Ranking minibinder variants against RsfS

The target is the bacterial ribosomal silencing factor RsfS.

Target sequence: MSKDLPQELAPFFDALGQRKARGLVGLDVRGISSVADFMVICSGLSNRQAAAMAEHVERHMKKRKQKALGVEGKTEGQWVLLDYDDVIVHIFHDAARDFYDLEGLWADAKRYYPKGRPEEQEGEDE

Starting binder, the first reference: MELRKLSYREIARILIRELDEARRAAEAAGFSPYEVRRRVVRAMVRTMQELAEHRLLVAEAARQ

Structure prediction before any mutation:
Amino acid sequence: MSKDLPQELAPFFDALGQRKARGLVGLDVRGISSVADFMVICSGLSNRQAAAMAEHVERHMKKRKQKALGVEGKTEGQWVLLDYDDVIVHIFHDAARDFYDLEGLWADAKRYYPKGRPEEQEGEDE
Amino acid sequence: MELRKLSYREIARILIRELDEARRAAEAAGFSPYEVRRRVVRAMVRTMQELAEHRLLVAEAARQ
Repeated sequence: MSKDLPQELAPFFDALGQRKARGLVGLDVRGISSVADFMVICSGLSNRQAAAMAEHVERHMKKRKQKALGVEGKTEGQWVLLDYDDVIVHIFHDAARDFYDLEGLWADAKRYYPKGRPEEQEGEDE
Repeated sequence: MELRKLSYREIARILIRELDEARRAAEAAGFSPYEVRRRVVRAMVRTMQELAEHRLLVAEAARQ
């Protein structure tokens, strides 16, 4: 289990993992941002994949009786935002992720990663 | 705004200001709490898009 993954993030990590989201990370932004408690950030390889991943998250959460308060950018697929009140999900086209550098804004936030994600073998050995 | 790289602290300050302005304007206009939230989230997206464009312009100027 990844270091005590907050329960608020678990359903989003499950849904996005089912679609092989790239670079999936959760950020604890409580006390740093007033818009949400957590940000979930990931990317897809294409605009269409990003939009499809967003639709999958919506279906997954609907089964849990939760609907997004709002959805932005799904048609274009460059930066899709799903607003679930305490959690905001950001799904980028892979190239757009570095361009917006949203996660750099929260560089000091505690980060959570999916359990079982293949990790870079042998961390750095200096 | 000067064409120079902004620190993340400066970016955060800009974002906080823009979100507060959007919230207050929407509340003053009498929007429901739901619509106020929608407008604040849109302001966040817009502000980050503008900041990303600024970063592009700074990078372009550095290559002159």

All structures and binding effects described here are computed rather than measured.

Step 1 is Y8R+V45A. Binder Y8, on helix 1, hydrogen-bonds to target D101 and rests against G104, while binder V45, on helix 2, contacts target W79. All told, this variant is predicted to bind more weakly. It cannot be placed reliably on the target. Alanine may cover the tryptophan less well, but the two substitutions cannot be separated here.

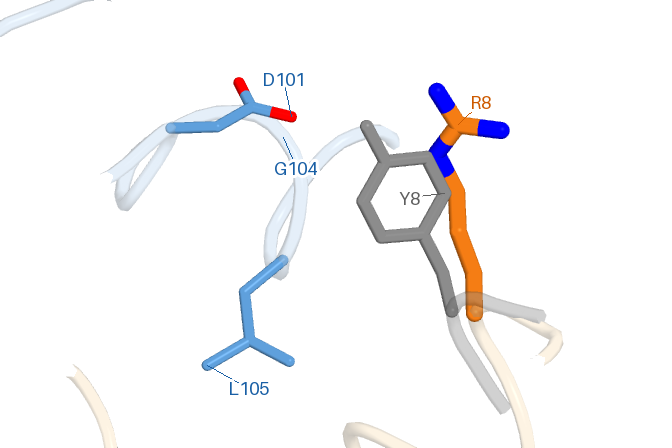
Y8R overlaid on the earlier design's pose, with the old side chain gray, the new one orange, and target D101, G104 and L105 blue. The close-ups each come from a single predicted structure, whose polar contacts are dashed; the description keeps to bonds found in a majority of the models.

Step 2, R38A+R42F, replaces two helix 2 arginines that form salt bridges with target E72, the first also lying against target G70. The computed verdict is reduced binding. No dependable pose emerges, but removing both positive partners of the glutamate is a plausible cause.

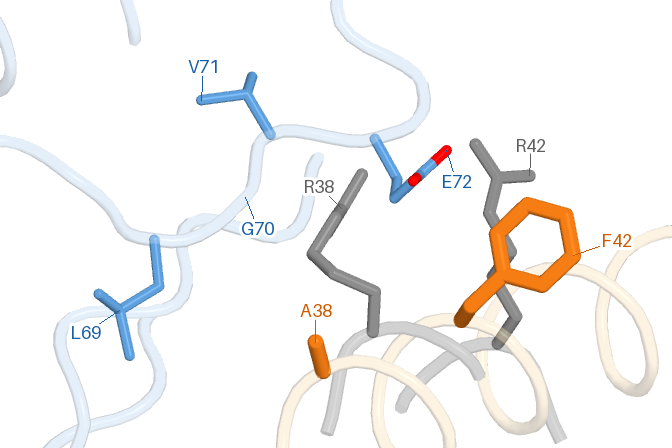
R38A+R42F beside target L69, G70, V71 and E72.

Step 3 is R37V. This helix 2 arginine forms a salt bridge with target D83 and hydrogen-bonds to the target backbone at V35 and D85. Predicted affinity goes down. The new geometry is uncertain, though a valine side chain can make none of those polar interactions, which probably explains the drop.

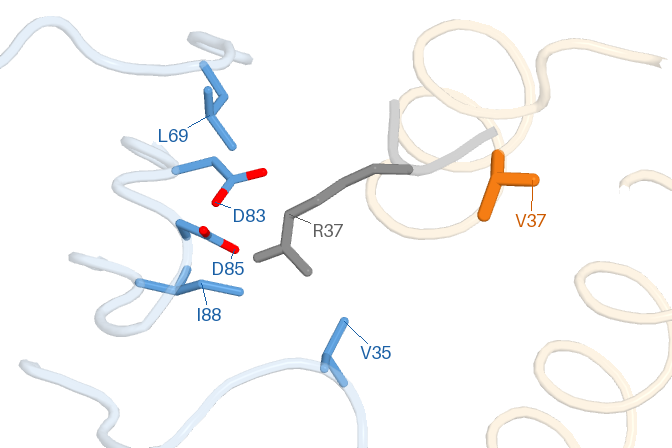
R37V overlaid on the earlier pose, with target V35, L69, D83, D85 and I88.

Step 4, R38M, changes only the arginine that contacts target G70 and E72. Relative to the reference, it is expected to bind worse. Its contacts are unresolved. Methionine keeps a long, flexible chain without the charge, so the result suggests that length alone does not satisfy this site, even with binder R42 still present.

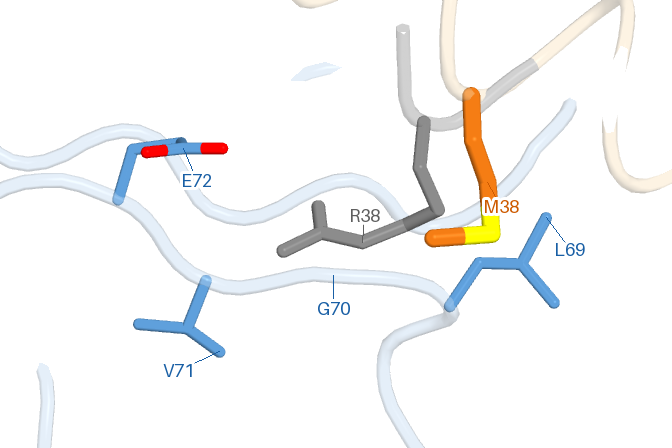
R38M beside target L69, G70, V71 and E72.

Step 5 is L19V+R37E. Binder L19, on helix 1, only grazes target V35, whereas binder R37 pairs with target D83. In the prediction, the variant's affinity comes out behind the reference. There is no trustworthy pose. A glutamate near target D83 and D85 could be repelled, although L19V may also contribute.

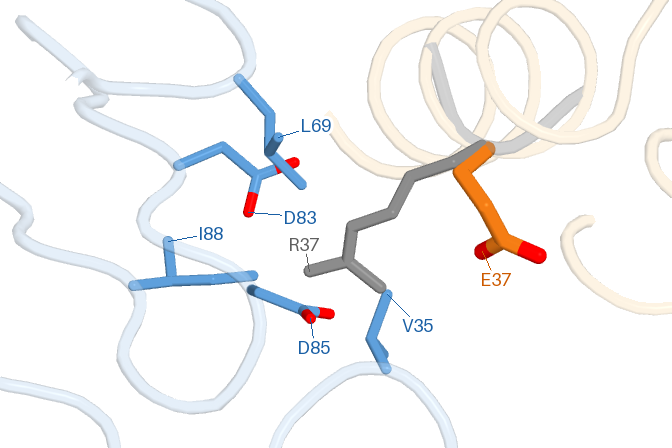
R37E overlaid on the earlier pose, with target V35, L69, D83, D85 and I88.

Step 6, I16N, changes a helix 1 residue with no consistent target contact. All told, the variant is predicted to bind far more strongly, and it becomes the reference. The asparagine has no consistent contact either, so the contacts do not explain the gain. Perhaps a polar side chain suits this part of the helix better than a hydrophobic one.

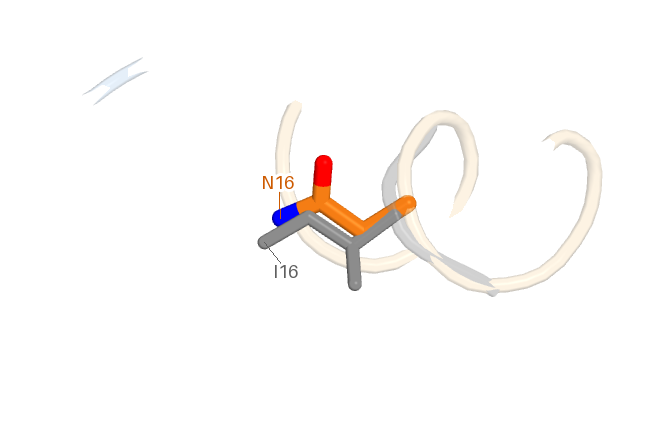
I16N, with no target residue close enough to draw.

Step 7 is Y8H, at the tyrosine that hydrogen-bonds to target D101 and lies against both D101 and G104. The computed verdict is essentially unchanged binding, so tyrosine stays. Histidine keeps the hydrogen bond and the G104 contact, suggesting that a smaller polar ring can do much the same job.

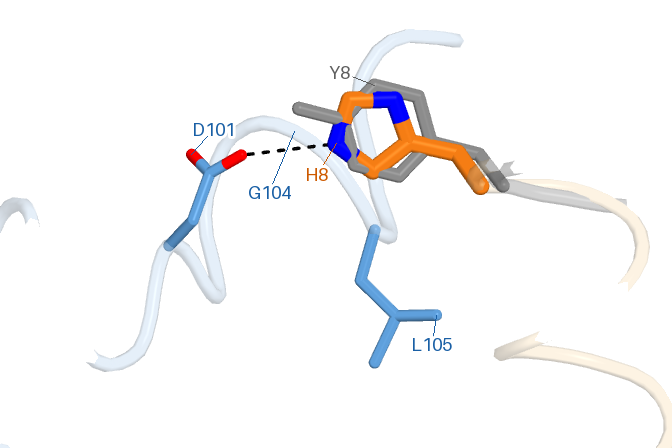
Y8H beside target D101, G104 and L105.

Step 8 is Y34F+V45A. Binder Y34, on helix 2, leans on target L69 and hydrogen-bonds to its backbone, and binder V45 meets target W79. Predicted affinity goes down sharply, and the binding mode is uncertain. Phenylalanine lacks the hydroxyl for that hydrogen bond and alanine offers less hydrophobic surface, so either loss, or both, could be responsible.

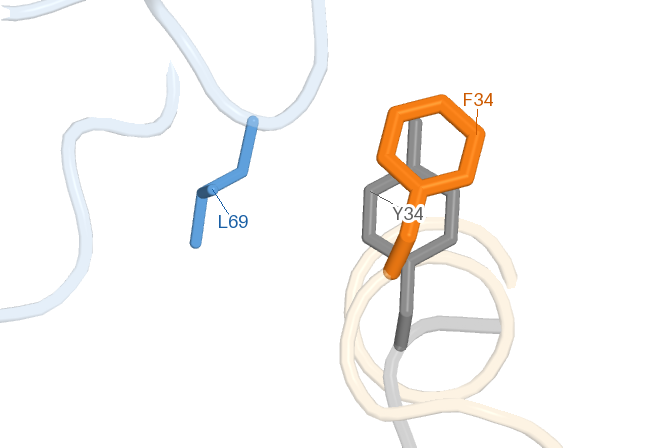
Y34F beside target L69.

Step 9 is V40Y+A52Y, both on helix 2. Binder V40 just brushes target V35, while binder A52 sits against target F99 and Y100. Relative to the reference, the variant is expected to bind much worse. No reliable complex is obtained. A tyrosine may be too big for the space beside those two rings, but the added bulk at position 40 could also interfere.

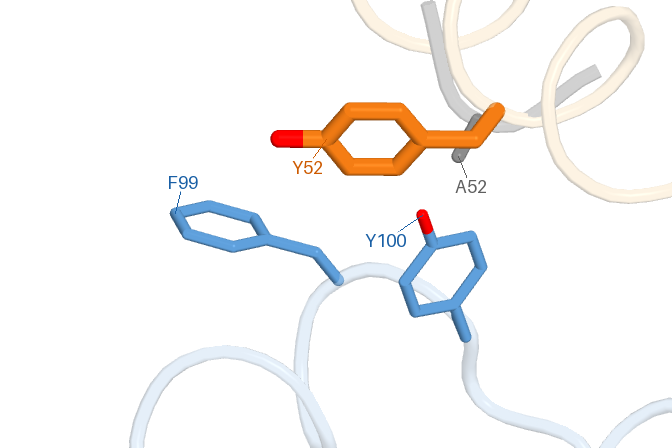
A52Y beside target F99 and Y100.

Step 10, Y8W+V45A, alters the binder's contacts with target D101 and G104 and with target W79. Its computed affinity comes out far behind, with no settled pose to inspect. Every variant containing V45A has now lost ground, which casts suspicion on the alanine, although it always comes with another substitution.

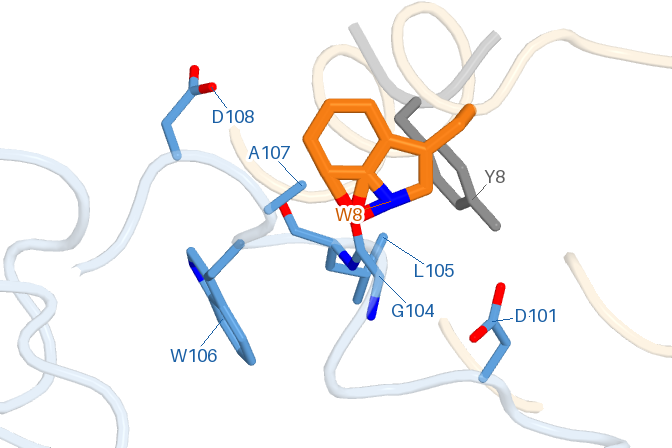
Y8W beside target D101, G104, L105, W106, A107 and D108.

Step 11 is L15F+A52R. Binder L15, on helix 1, lightly touches target L105, and binder A52 faces target F99 and Y100. All told, the variant is predicted to bind far more weakly. Its placement is unclear. Crowding at position 52 would fit both this result and step 9, but neither isolates that position.

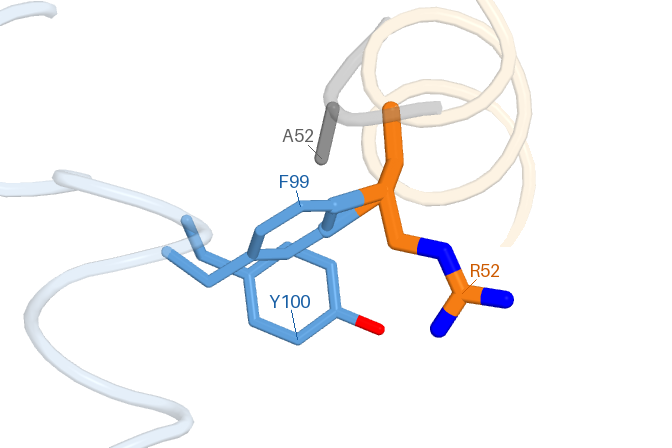
A52R beside target F99 and Y100.

Step 12, I11E+E53Q, changes two peripheral residues: I11 on helix 1 grazes target L105, and E53 on helix 2 grazes target F99. The computed verdict is improved binding, and both substitutions join the reference. Their own contacts remain marginal. Elsewhere, binder R9 gains a salt bridge with target D108, and binder N16 a hydrogen bond to the backbone of target I32. Binder R37 gains contact with target V35 but loses a salt bridge to D85. The benefit may therefore be indirect, and it belongs to the pair.

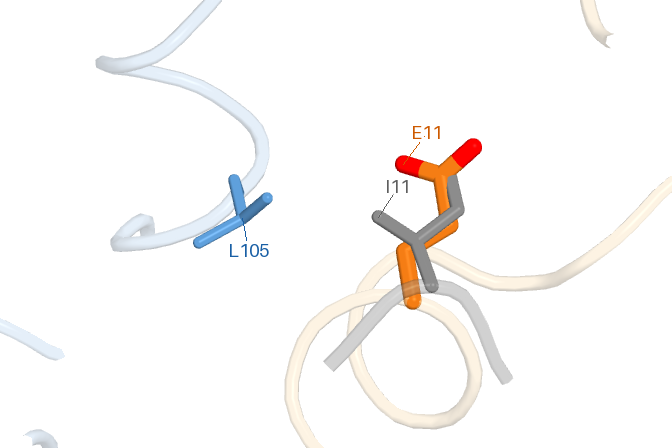
I11E beside target L105.

Step 13 is Y8R+L19S. Binder Y8 now rests on target G104, and binder L19 skims target S33 and V35. Predicted affinity stays about the same, so neither is kept. The arginine forms a salt bridge with target D101 and hydrogen-bonds to the backbone of D101 and G104, while binder N16 and D20 gain hydrogen bonds to target S34. The cost of stripping water from these polar groups may offset the new bonds. Tolerance of Y8R here also hints that V45A was the problem in step 1, though the background differs.

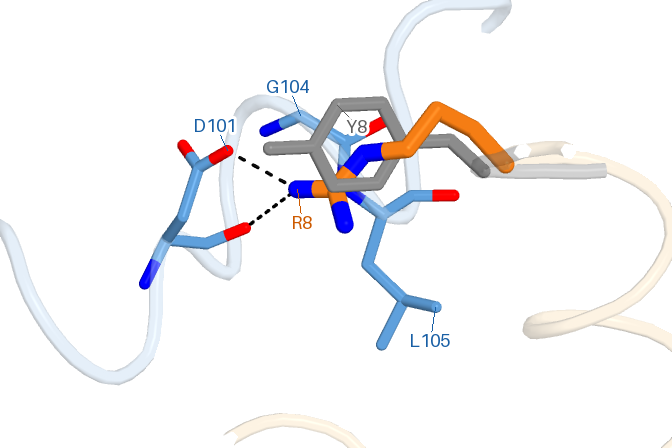
Y8R beside target D101, G104 and L105.

Step 14 is A12V+M48I. Binder A12, on helix 1, hardly reaches target L105, while binder M48, on helix 2, sits among target W79, L102, L105 and W106. Relative to the reference, the variant is expected to bind better, and both substitutions carry forward. Valine now packs against L105, and isoleucine keeps W79, L102 and L105 while trading W106 for target Y100. The branched side chains may fit this hydrophobic patch more snugly, though their separate contributions are unknown.

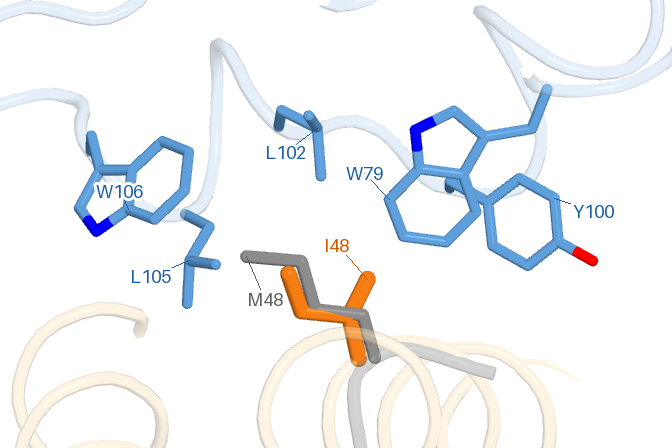
M48I among target W79, Y100, L102, L105 and W106.

Step 15, R9E+R37H, replaces the helix 1 arginine paired with target D108 and the helix 2 arginine paired with target D83. Modelled affinity comes out about even, and the reference stands. The glutamate makes no lasting contact, but histidine hydrogen-bonds to D83 and lies against target D85. Keeping a polar partner for D83 may be why it is tolerated where valine and glutamate were not, although those were tried in the starting design.

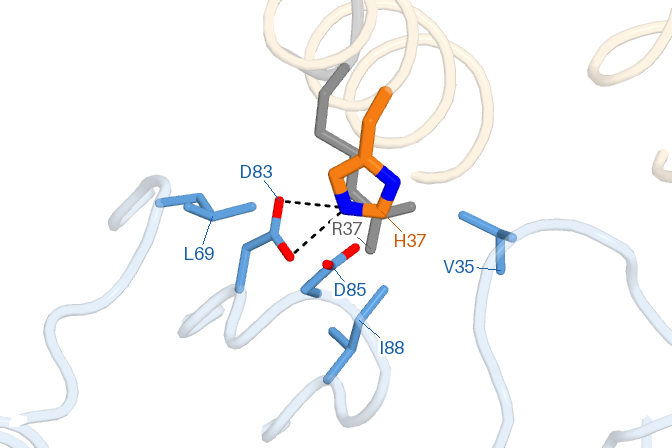
R37H beside target V35, L69, D83, D85 and I88.

Step 16 is M44Y+L56E, at helix 2 residues that contact target V35 and F99, respectively. All told, the variant is predicted to bind about the same, and it is not kept. Tyrosine extends to target M39, L81 and H90, hydrogen-bonding to the histidine. The glutamate nearly loses touch with F99, and binder R55 loses its hydrogen bond to that residue's backbone. Gains and losses may cancel.

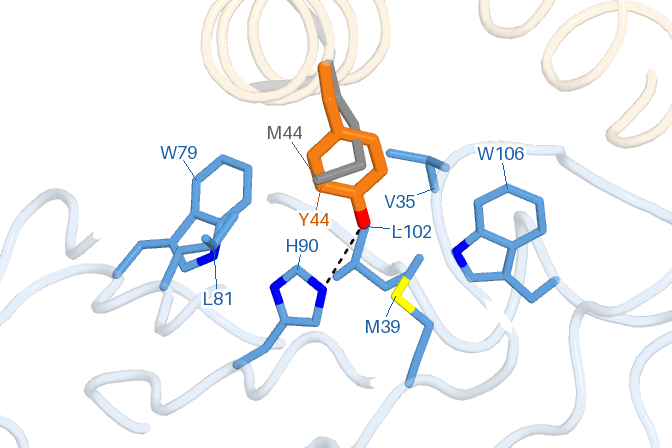
M44Y among target V35, M39, W79, L81, H90, L102 and W106.

Step 17, R37H+M44Y, changes the arginine at target V35, D83 and D85 together with the methionine at V35. The computed verdict is roughly unchanged binding, leaving the reference in place. Histidine again bonds to D83 and tyrosine to target H90, while binder I48 loses contact with target L105. Since there is no gain even with binder L56 intact, the tyrosine's extra contacts may come at the expense of packing nearby.

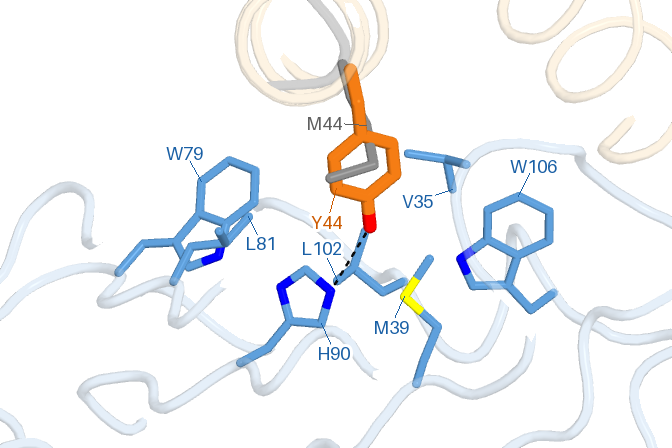
M44Y in the R37H+M44Y variant, with target V35, M39, W79, L81, H90, L102 and W106.

Step 18, M44Y+V45I, enlarges neighbors that touch target V35 and W79, respectively. Predicted affinity stays about level, so neither is adopted. Tyrosine makes the same contacts as before, and isoleucine keeps W79 while adding target E72 and L81. Binder R37 and R38 lose some packing, which again suggests that added bulk redistributes contact without a net benefit.

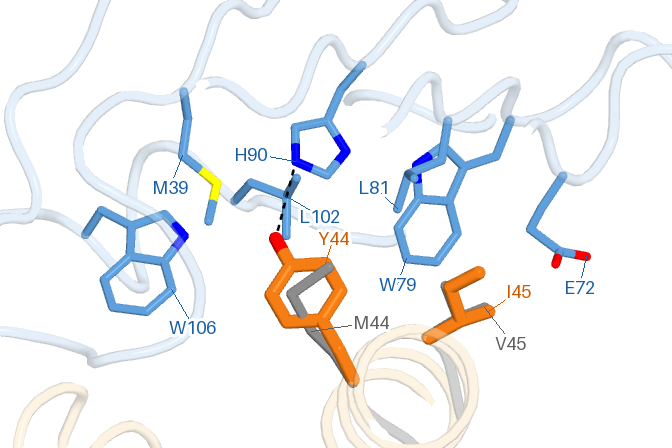
M44Y+V45I among target M39, E72, W79, L81, H90, L102 and W106.

Step 19 is R9K+R37H, at the salt-bridge partners of target D108 and D83. Relative to the reference, it is expected to bind about equally, and it is not carried forward. Lysine makes no persistent contact despite its charge, and histidine again hydrogen-bonds to D83. Together with step 15, this suggests that the D108 salt bridge is dispensable.

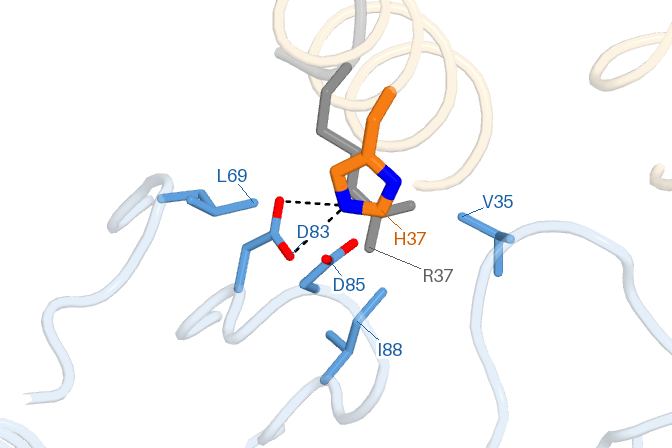
R37H in the R9K+R37H variant, with target V35, L69, D83, D85 and I88.

The best design overall is the one from step 14, carrying I11E+A12V+I16N+M48I+E53Q. It is predicted to bind far better than the start, and its interface is modelled with confidence.

Final binder: MELRKLSYREEVRILNRELDEARRAAEAAGFSPYEVRRRVVRAMVRTIQELAQHRLLVAEAARQ

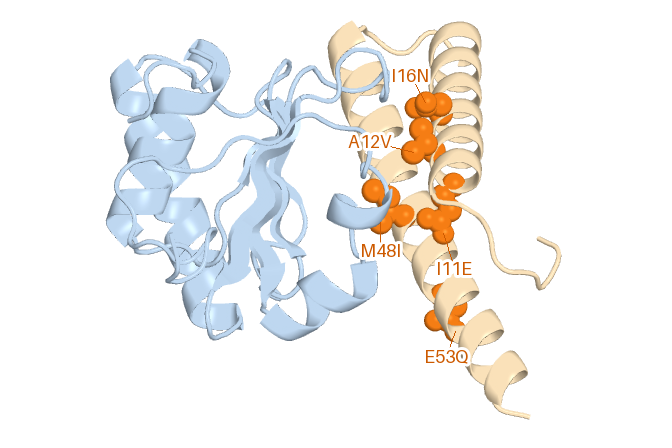
The final complex, with the target pale blue, the binder pale orange and the side chains that differ from the start as orange spheres.

Against RsfS, the predictions favor a hydrophobic center on helix 2. Binder V41, V45 and I48 cover target L81, W79 and the patch of Y100, L102 and L105, supported by V12 and L15 from helix 1. At the rings of target F99 and Y100, the favored design has a small A52, with binder Q49 and L56 packing alongside and R55 bonding to the target backbone.

They also favor polar partners around that center: binder Y34 for the backbone of target L69, arginines at 38 and 42 for target E72, and arginine or histidine at 37 for target D83. On helix 1, asparagine is strongly preferred to isoleucine at 16, while positions 8 and 9 accept some variety. The predictions argue against valine at 37 or losing the charge at 38 and, on the weaker evidence of paired substitutions, against glutamate at 37, phenylalanine at 34, alanine at 45 and bulk at 52. Extra contacts alone, such as those of tyrosine at 44, bring no predicted gain.